Side-chain replacements in a minibinder against CheW

The target is the chemotaxis protein CheW from Cyanophyceae.

Target sequence: MNSSQIAPSTKPIGDRYLSFYLNRQTPALLLMEYAQEVIIVPTSRLSPMPNMPECVLGLLNRRSRVLWVVNLAQLLELPASESSDRQYQIIIIHVKQVKLALAVQSVEGVKYFPHQNSQASTEIFATLAPYISGCIAQENETLIVLDAEKIVNSPNLEP

Starting binder: MEEDEEEFREFSEEIFREWLEELLKDAPPPLVRWFLEWMKKNPKGARRPFRRIVRDDDDEDDDD

Co-folded model of the target and the binder:
Amino acid sequence: MNSSQIAPSTKPIGDRYLSFYLNRQTPALLLMEYAQEVIIVPTSRLSPMPNMPECVLGLLNRRSRVLWVVNLAQLLELPASESSDRQYQIIIIHVKQVKLALAVQSVEGVKYFPHQNSQASTEIFATLAPYISGCIAQENETLIVLDAEKIVNSPNLEP
Amino acid sequence: MEEDEEEFREFSEEIFREWLEELLKDAPPPLVRWFLEWMKKNPKGARRPFRRIVRDDDDEDDDD
């Protein structure tokens, strides 16, 4: 429908991304299709598990379901995010049949970017390369796009 | 006394089994493999976290 009778769309063109900080230094993006929910919970809501992989913070009981919670920065071999004011900011991802709760430093909101081919990661993100599906150039910075499937299959969940 | 403990243990075992199934059904595959290997070496190891989570699930805070 390309007639002048249709009001112009006000929606951004492109893909939707959840924007967040992995830790205080590292911004990242995740395609919104993988982000099922964003919640903020008290740290006391997490139940630690003994002898789990280092990145595993514990378990969260939510809506009669049990979710594994990981510190995402730590899973990616970055300096771990820090809980602030005794709370975690958590992104619940859903990849095919898998659910995982990712504790992050802070969730910033939804951003839109044009459809883009994946770009090679730079050397400054070498430890992140297995988890990066692409990069987006944004003014004076490069934003990494994390691959949710690589996250839920990370070898750091079974070291 | 002993019969009460045995009935409670049997009831707790069924709830614990159901909890394990829920814990693992949507979990990341590598984490499931790690957890199952850990449980082979520590058959009673998951019971402390299970008891804590069951207690927290009864709190009204979870229904907000």
């Amino acid at each position: 429908m390309n007639s002048s009778q249709i009001a112009p769309s006000t929606k951004p063109i492109g893909d939707r991304y959840l924007s967040f900080y992995l830790n205080r230094q590292t911004p990242a993006l995740l395609l919104m299709e993988y982000a099922q929910e964003v919640i903020i919970v008290p740290t006391s809501r997490l139940s630690p598990m003994p002898n789990m992989p280092e990145c595993v913070l514990g378990l969260l009981n939510r809506r009669s379901r049990v979710l594994w919670v990981v510190n995402l920065a730590q899973l990616l071999e970055l300096p771990a995010s820090e809980s602030s004011d005794r709370q975690y900011q958590i992104i619940i991802i859903h990849v095919k049949q898998v659910k995982l709760a990712l504790a992050v430093q802070s969730v910033e909101g939804v951003k839109y970017f044009p459809h883009q081919n994946s770009q090679a990661s730079t050397e400054i993100f070498a430890t992140l390369a297995p988890y990066i599906s692409g990069c987006i150039a944004q003014e004076n910075e490069t934003l990494i796009v994390l691959d949710a499937e690589k996250i839920v299959n990370s070898p750091n969940l079974e070291p | 006394m002993e019969e009460d403990e045995e009935e409670f243990r049997e009831f707790s075992e069924e709830i614990f089994r159901e909890w394990l199934e829920e814990l693992l059904k949507d979990a990341p595959p590598p984490l499931v493999r790690w957890f199952l290997e850990w449980m082979k070496k520590n058959p009673k190891g998951a019971r402390r976290p299970f008891r804590r989570i069951v207690r927290d699930d009864d709190d009204e805070d979870d229904d907000d």

All structures and binding effects described here were computed, and none was measured.

1. When L to Q at position 23, L to H at position 31 and I to V at position 53 were applied to the binder, predicted binding weakened greatly. The mutant could not be placed reliably on the target. Binder L23 had rested against target L59, V66 and W68, and binder L31 against target P53 and W68. Polar side chains probably suited this greasy surface poorly, though no single replacement could be blamed.

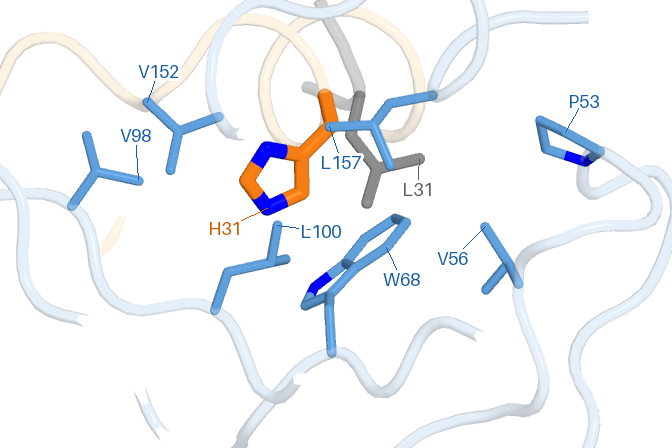
L to H at binder position 31 near target P53, V56 and W68, with the old side chain gray, the new one orange and target residues blue. These views use one predicted model apiece and draw its polar contacts as dashes; only those that persist from model to model count as bonds in the text.

2. Model output for A to E at position 27 with P to A at position 29: severely impaired binding, with no dependable docking. Binder A27 had only grazed target W68, V98 and K99, and binder P29 had been equally peripheral, so lost contacts explained little. Glutamate may have crowded the turn between helices 1 and 2, or removing proline may have loosened it.

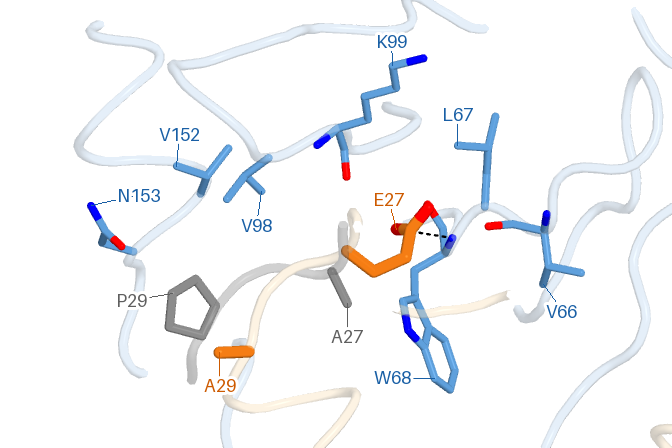
A to E at position 27 and P to A at position 29, with target W68, V98, K99 and V152.

3. L to V at position 23 plus P to W at position 28, versus the starting design: predicted to be far weaker. Again no trustworthy complex emerged. Binder P28 had nestled among target V98, L100, V152 and L157, where tryptophan was plausibly too large. Valine also shortened the reach of position 23 toward target W68.

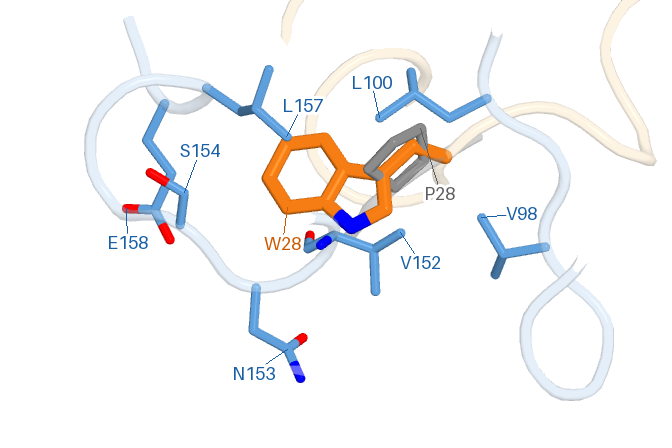
P to W at position 28, with target V98, L100, V152 and L157.

4. With I to V at position 53 and D to N at position 56 introduced, modelled binding improved, and this mutant became the incumbent. Binder V53, in helix 3, kept isoleucine's contacts with target S47 and L59, added L60, N61 and V66, and made a backbone hydrogen bond to N61. Binder N56 only brushed the target. Binder F50 reached target L59 as binder W19 left it, and binder L23 lost its hydrogen bond to target W68. The smaller valine may have let helix 3 settle closer, but it was not tested alone.

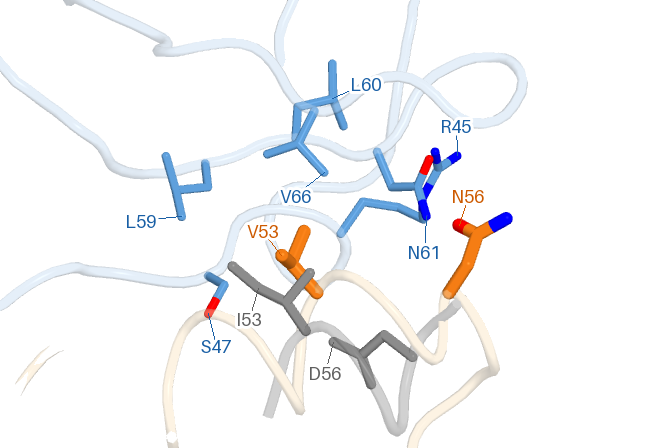
I to V at position 53 and D to N at position 56, with target R45, S47, L59 and N61.

5. The model suggested that P to G at position 30 with W to M at position 34 left affinity lower than the incumbent's. In helix 2, binder P30 had lain against target N153, L157 and E158, whereas glycine hardly reached the surface. Methionine preserved nonpolar contact with target M52 and P53 but could not reproduce tryptophan's hydrogen bond to the target N51 backbone. Either loss could have mattered.

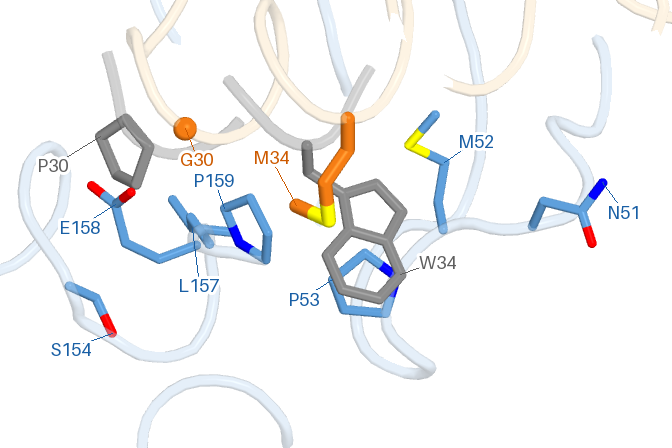
P to G at position 30 and W to M at position 34, with target N51, M52, L157 and E158.

6. The call for E to V at position 22, D to N at position 26 and P to E at position 49 was that predicted binding fell sharply. Binder E22 and D26 had both formed salt bridges with target R65, and neither neutral replacement could, although N26 found a hydrogen bond to the target Q97 backbone. Binder E49 also gave up proline's contacts with target S47 and M49. Lost charge pairing and lost packing were both plausible causes.

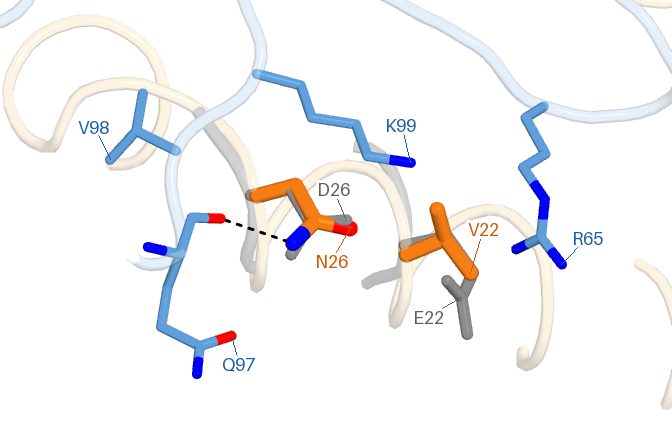
E to V at position 22 and D to N at position 26, with target R65, Q97 and K99.

7. Applying E to D at position 22 and W to M at position 34 made the computed interaction much weaker. Aspartate kept the charge but, being a methylene shorter, scarcely reached target R65 and lost the salt bridge. Binder M34 again lacked the hydrogen bond to target N51, and binder L31 slipped off target P53 and V56. Length seemed to matter at position 22, though the pairing left that uncertain.

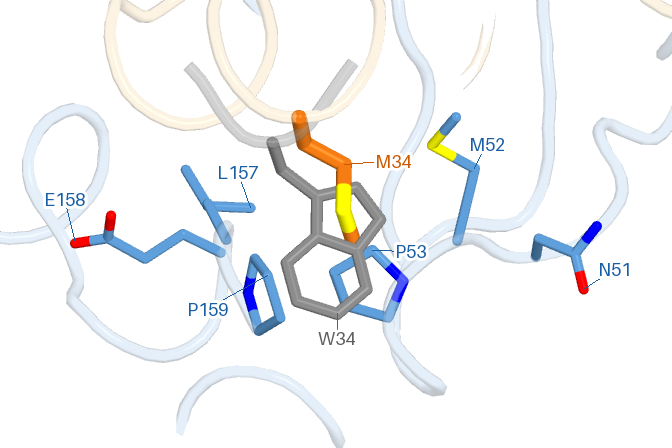
W to M at position 34, with target N51, M52, P53 and E158.

8. For D to E at position 26 with E to F at position 60, the model returned strongly impaired binding. Binder E26 kept the backbone hydrogen bond with target K99 but not the salt bridge to target R65. Position 60, in the binder's acidic tail, made no lasting contact in either form. Small losses appeared at binder L31, P49 and V53, but the contacts did not fully explain so large a drop.

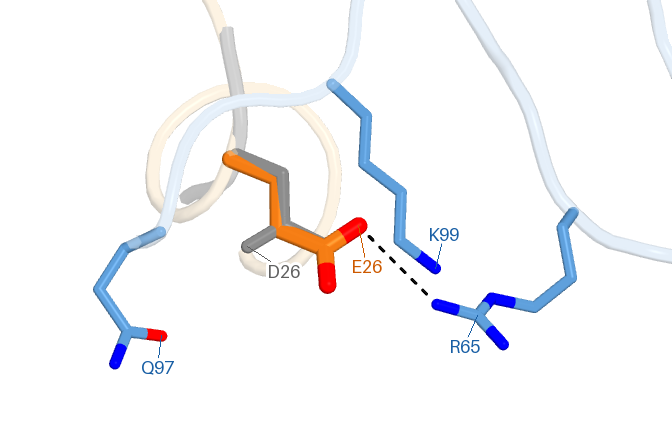
D to E at position 26, with target R65, Q97 and K99.

9. L to K at position 23 and F to Y at position 50, set against the incumbent: far weaker in the prediction, with no credible binding mode. Binder L23 had covered target L59, V66, L67 and W68, and lysine would have put a charge on that nonpolar patch. Tyrosine added a hydroxyl where binder F50 met target L59. Every mutant that replaced L23 had now lost its placement, although each carried other replacements.

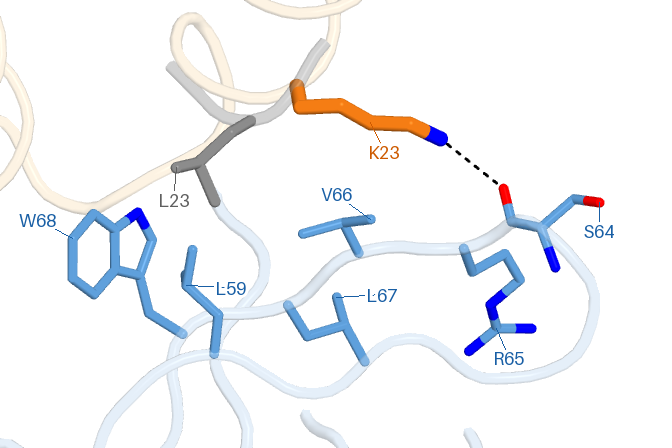
L to K at position 23, with target L59, V66, L67 and W68.

10. Once L to S at position 31 and P to E at position 49 went in, expected binding dropped steeply, and the model could not settle on a complex. Binder L31 had filled the space by target P53, V56 and W68, while binder P49 had leaned on target M49. A small polar residue and a charged one probably left both nonpolar sites poorly covered.

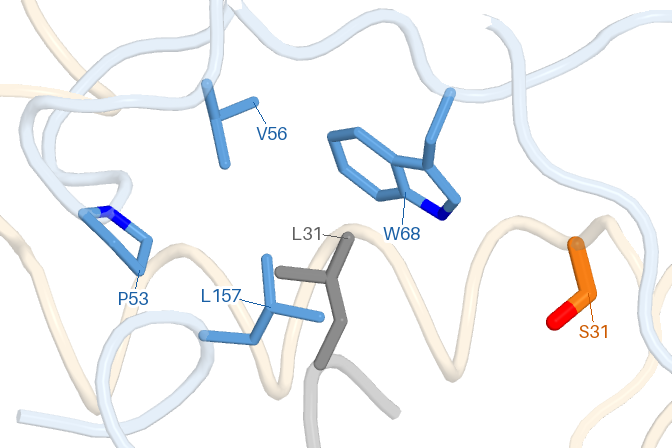
L to S at position 31, laid onto the earlier design's pose, with target P53, V56, W68 and L157.

11. According to the model, K to R at position 25, A to S at position 27 and D to E at position 57 raised affinity, and this mutant became the incumbent. Binder K25 had sat near the like charge of target R65, whereas R25 stayed clear of the target. Binder S27 hydrogen-bonded to target W68, which alanine's side chain could not do. Binder E57 reached target N61 and hydrogen-bonded to target S64, where aspartate had held no stable contact. Any of the three could have helped.

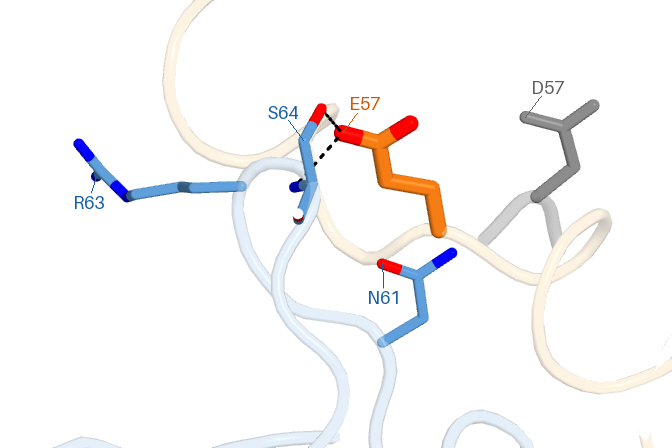
D to E at position 57, with the old binder laid onto the new pose beside target N61, R63 and S64.

12. The computed verdict on P to F at position 49 with E to F at position 60 was that binding went down. Binder F49 extended proline's contact with target M49 to S47 and L59, while binder F60 only skimmed target R62 and R63. However, binder W19, L23 and P28 lost contact with target R65, L67 and V152, respectively. The larger ring may have gained local packing at the expense of the overall fit.

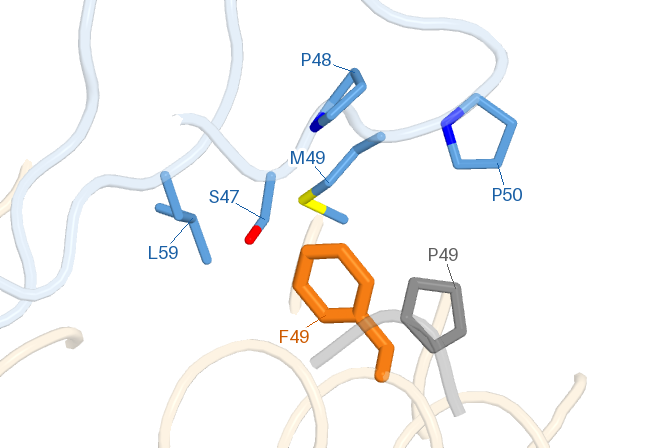
P to F at position 49, with target S47, M49 and L59.

13. When D to E at position 26 and P to G at position 30 were combined, predicted binding weakened. This time binder E26 did form a salt bridge with target R65, and it kept the backbone bond to target K99. Binder G30 again lost proline's snug fit against target N153, L157 and E158. Both glycine mutants had fared worse, consistent with a useful proline here, but both carried a second replacement.

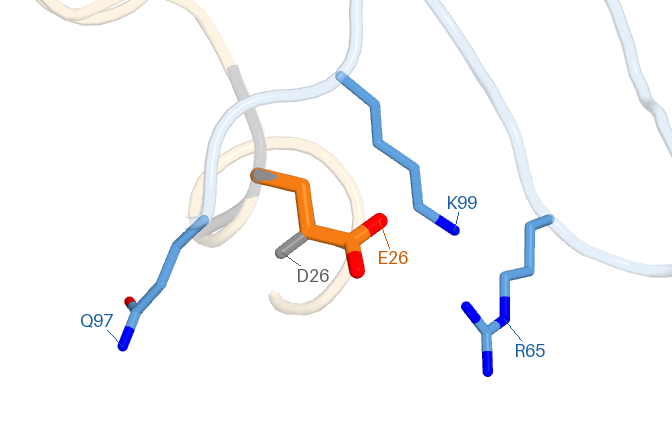
D to E at position 26, with target R65, Q97 and K99.

14. Model output for W to M at position 34 with E to F at position 60: greatly impaired binding. Binder M34 lost the hydrogen bond to target N51 and the contact with target E158. Binder F60 landed on target I40, V41 and P42, outside the main site, and binder D62 ended up near the like charge of target E37. The aromatic residue may have drawn the tail into an unfavorable position.

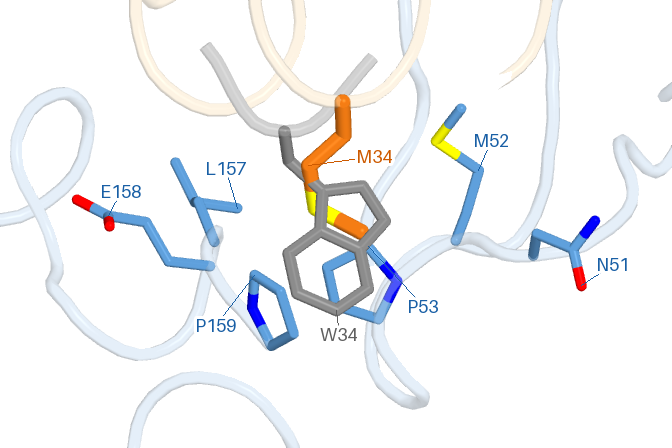
W to M at position 34, with target N51, M52, P53 and P159.

15. W to M at position 34 plus P to F at position 49, versus the incumbent: predicted weaker. Binder M34 again let go of target N51 and E158, and binder F49 again spread over target S47, M49 and L59. Binder W19 lost target S64 and R65, and binder L23 lost target L59. As in mutant 12, extra contact at position 49 came with poorer contact along helix 1.

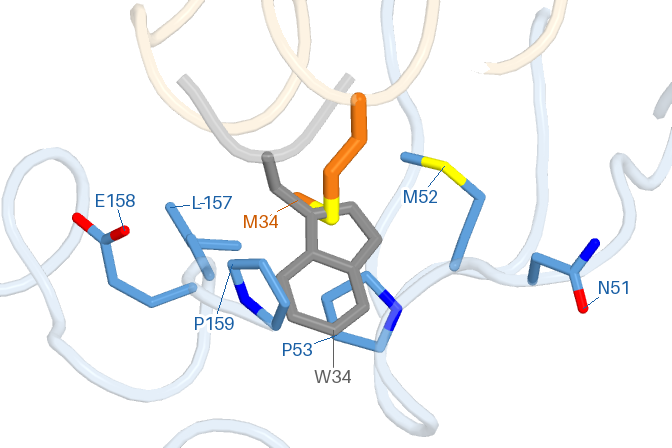
W to M at position 34, with target M52, P53, E158 and P159.

16. With W to M at position 34 and L to R at position 36 introduced, modelled binding stayed about the same, and the incumbent was kept. Binder M34 lacked the hydrogen bond to target N51 but contacted target M52, P53, W68, E158 and P159. Position 36 stayed away from the target throughout. Methionine could therefore be tolerated, which suggested that its partner replacements had contributed to the earlier declines, unless R36 compensated in a way the contacts did not show.

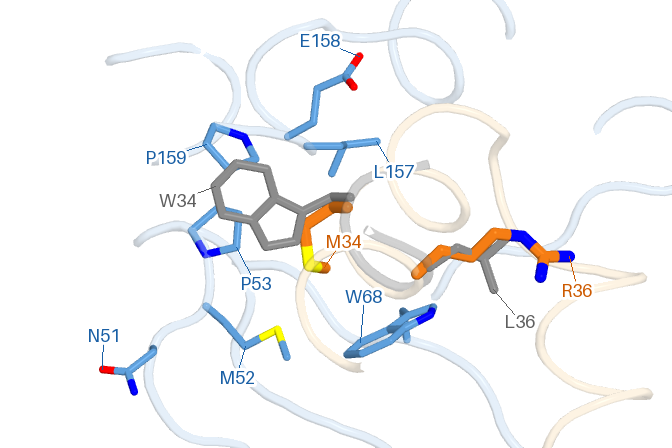
W to M at position 34 and L to R at position 36, with target M52, P53, W68 and E158.

17. The model suggested that E to W at position 57 with E to D at position 60 left affinity roughly where it was, so the incumbent stayed. Binder W57 traded glutamate's contacts with target N61 and S64 for a backbone hydrogen bond to target R45. Position 60 remained acidic and unengaged. The E57 hydrogen bonds thus appeared replaceable, which cautioned against crediting them alone for the gain in mutant 11.

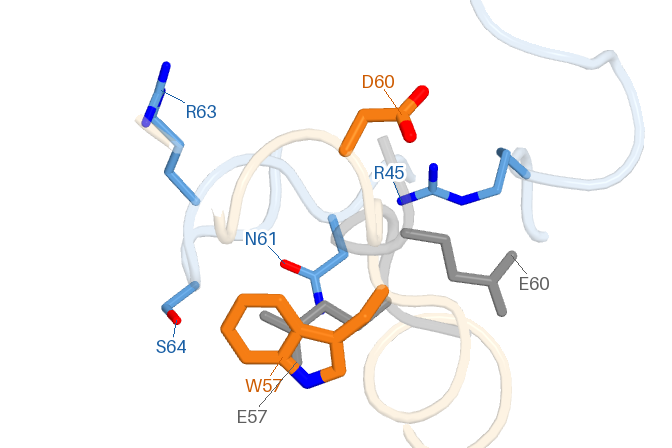
E to W at position 57 and E to D at position 60, with target R45, N61 and S64.

18. The call for F to K at position 35 with V to I at position 53 was that predicted binding fell drastically, leaving no reliable placement. Binder F35 had sat against target M49, M52 and W68, a hydrophobic cluster with little to offer a charged amine. Isoleucine had been compatible with docking in the starting design, so lysine was the likelier cause, although reversing position 53 may have added to the loss.

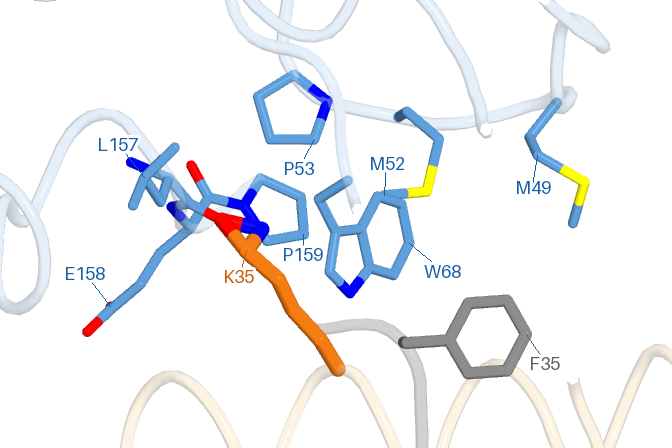
F to K at position 35, with target M49, M52 and W68.

The best design overall was mutant 11, predicted to bind better than the start through a confidently modelled interface. It carried K to R at position 25, A to S at position 27, I to V at position 53, D to N at position 56 and D to E at position 57.

Final binder: MEEDEEEFREFSEEIFREWLEELLRDSPPPLVRWFLEWMKKNPKGARRPFRRVVRNEDDEDDDD

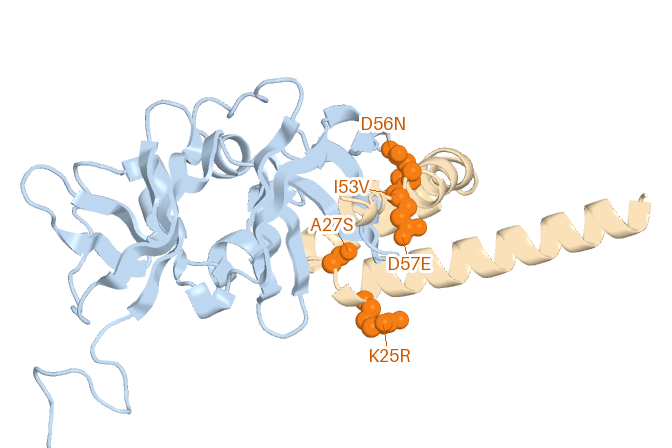
The whole final complex, with the target pale blue, the binder pale orange and side chains that differ from the start shown as orange spheres.

Although replacements were always tested in combination, the predictions favored a consistent nonpolar core: binder L23, L31 and F35 around target W68, with V53 against target L59 and V66. They also favored compact prolines at binder positions 28 and 30, by target V152 and L157, and at position 49, by target M49. Binder W34 and W38 covered target M52 and its neighbors, although position 34 accepted methionine in one setting and position 38 was never varied.

At the edges, the predictions favored an acid long enough to reach target R65 from binder position 22, a small hydrogen-bonding residue at position 27 beside target W68, and retention of D26, whose backbone paired with target K99. Positions 36 and 57 looked more permissive. They disfavored mutants with polar or charged side chains in the core, bulky rings at positions 28 or 49, glutamate at positions 27 or 49, glycine at position 30, or phenylalanine at position 60 in the acidic tail.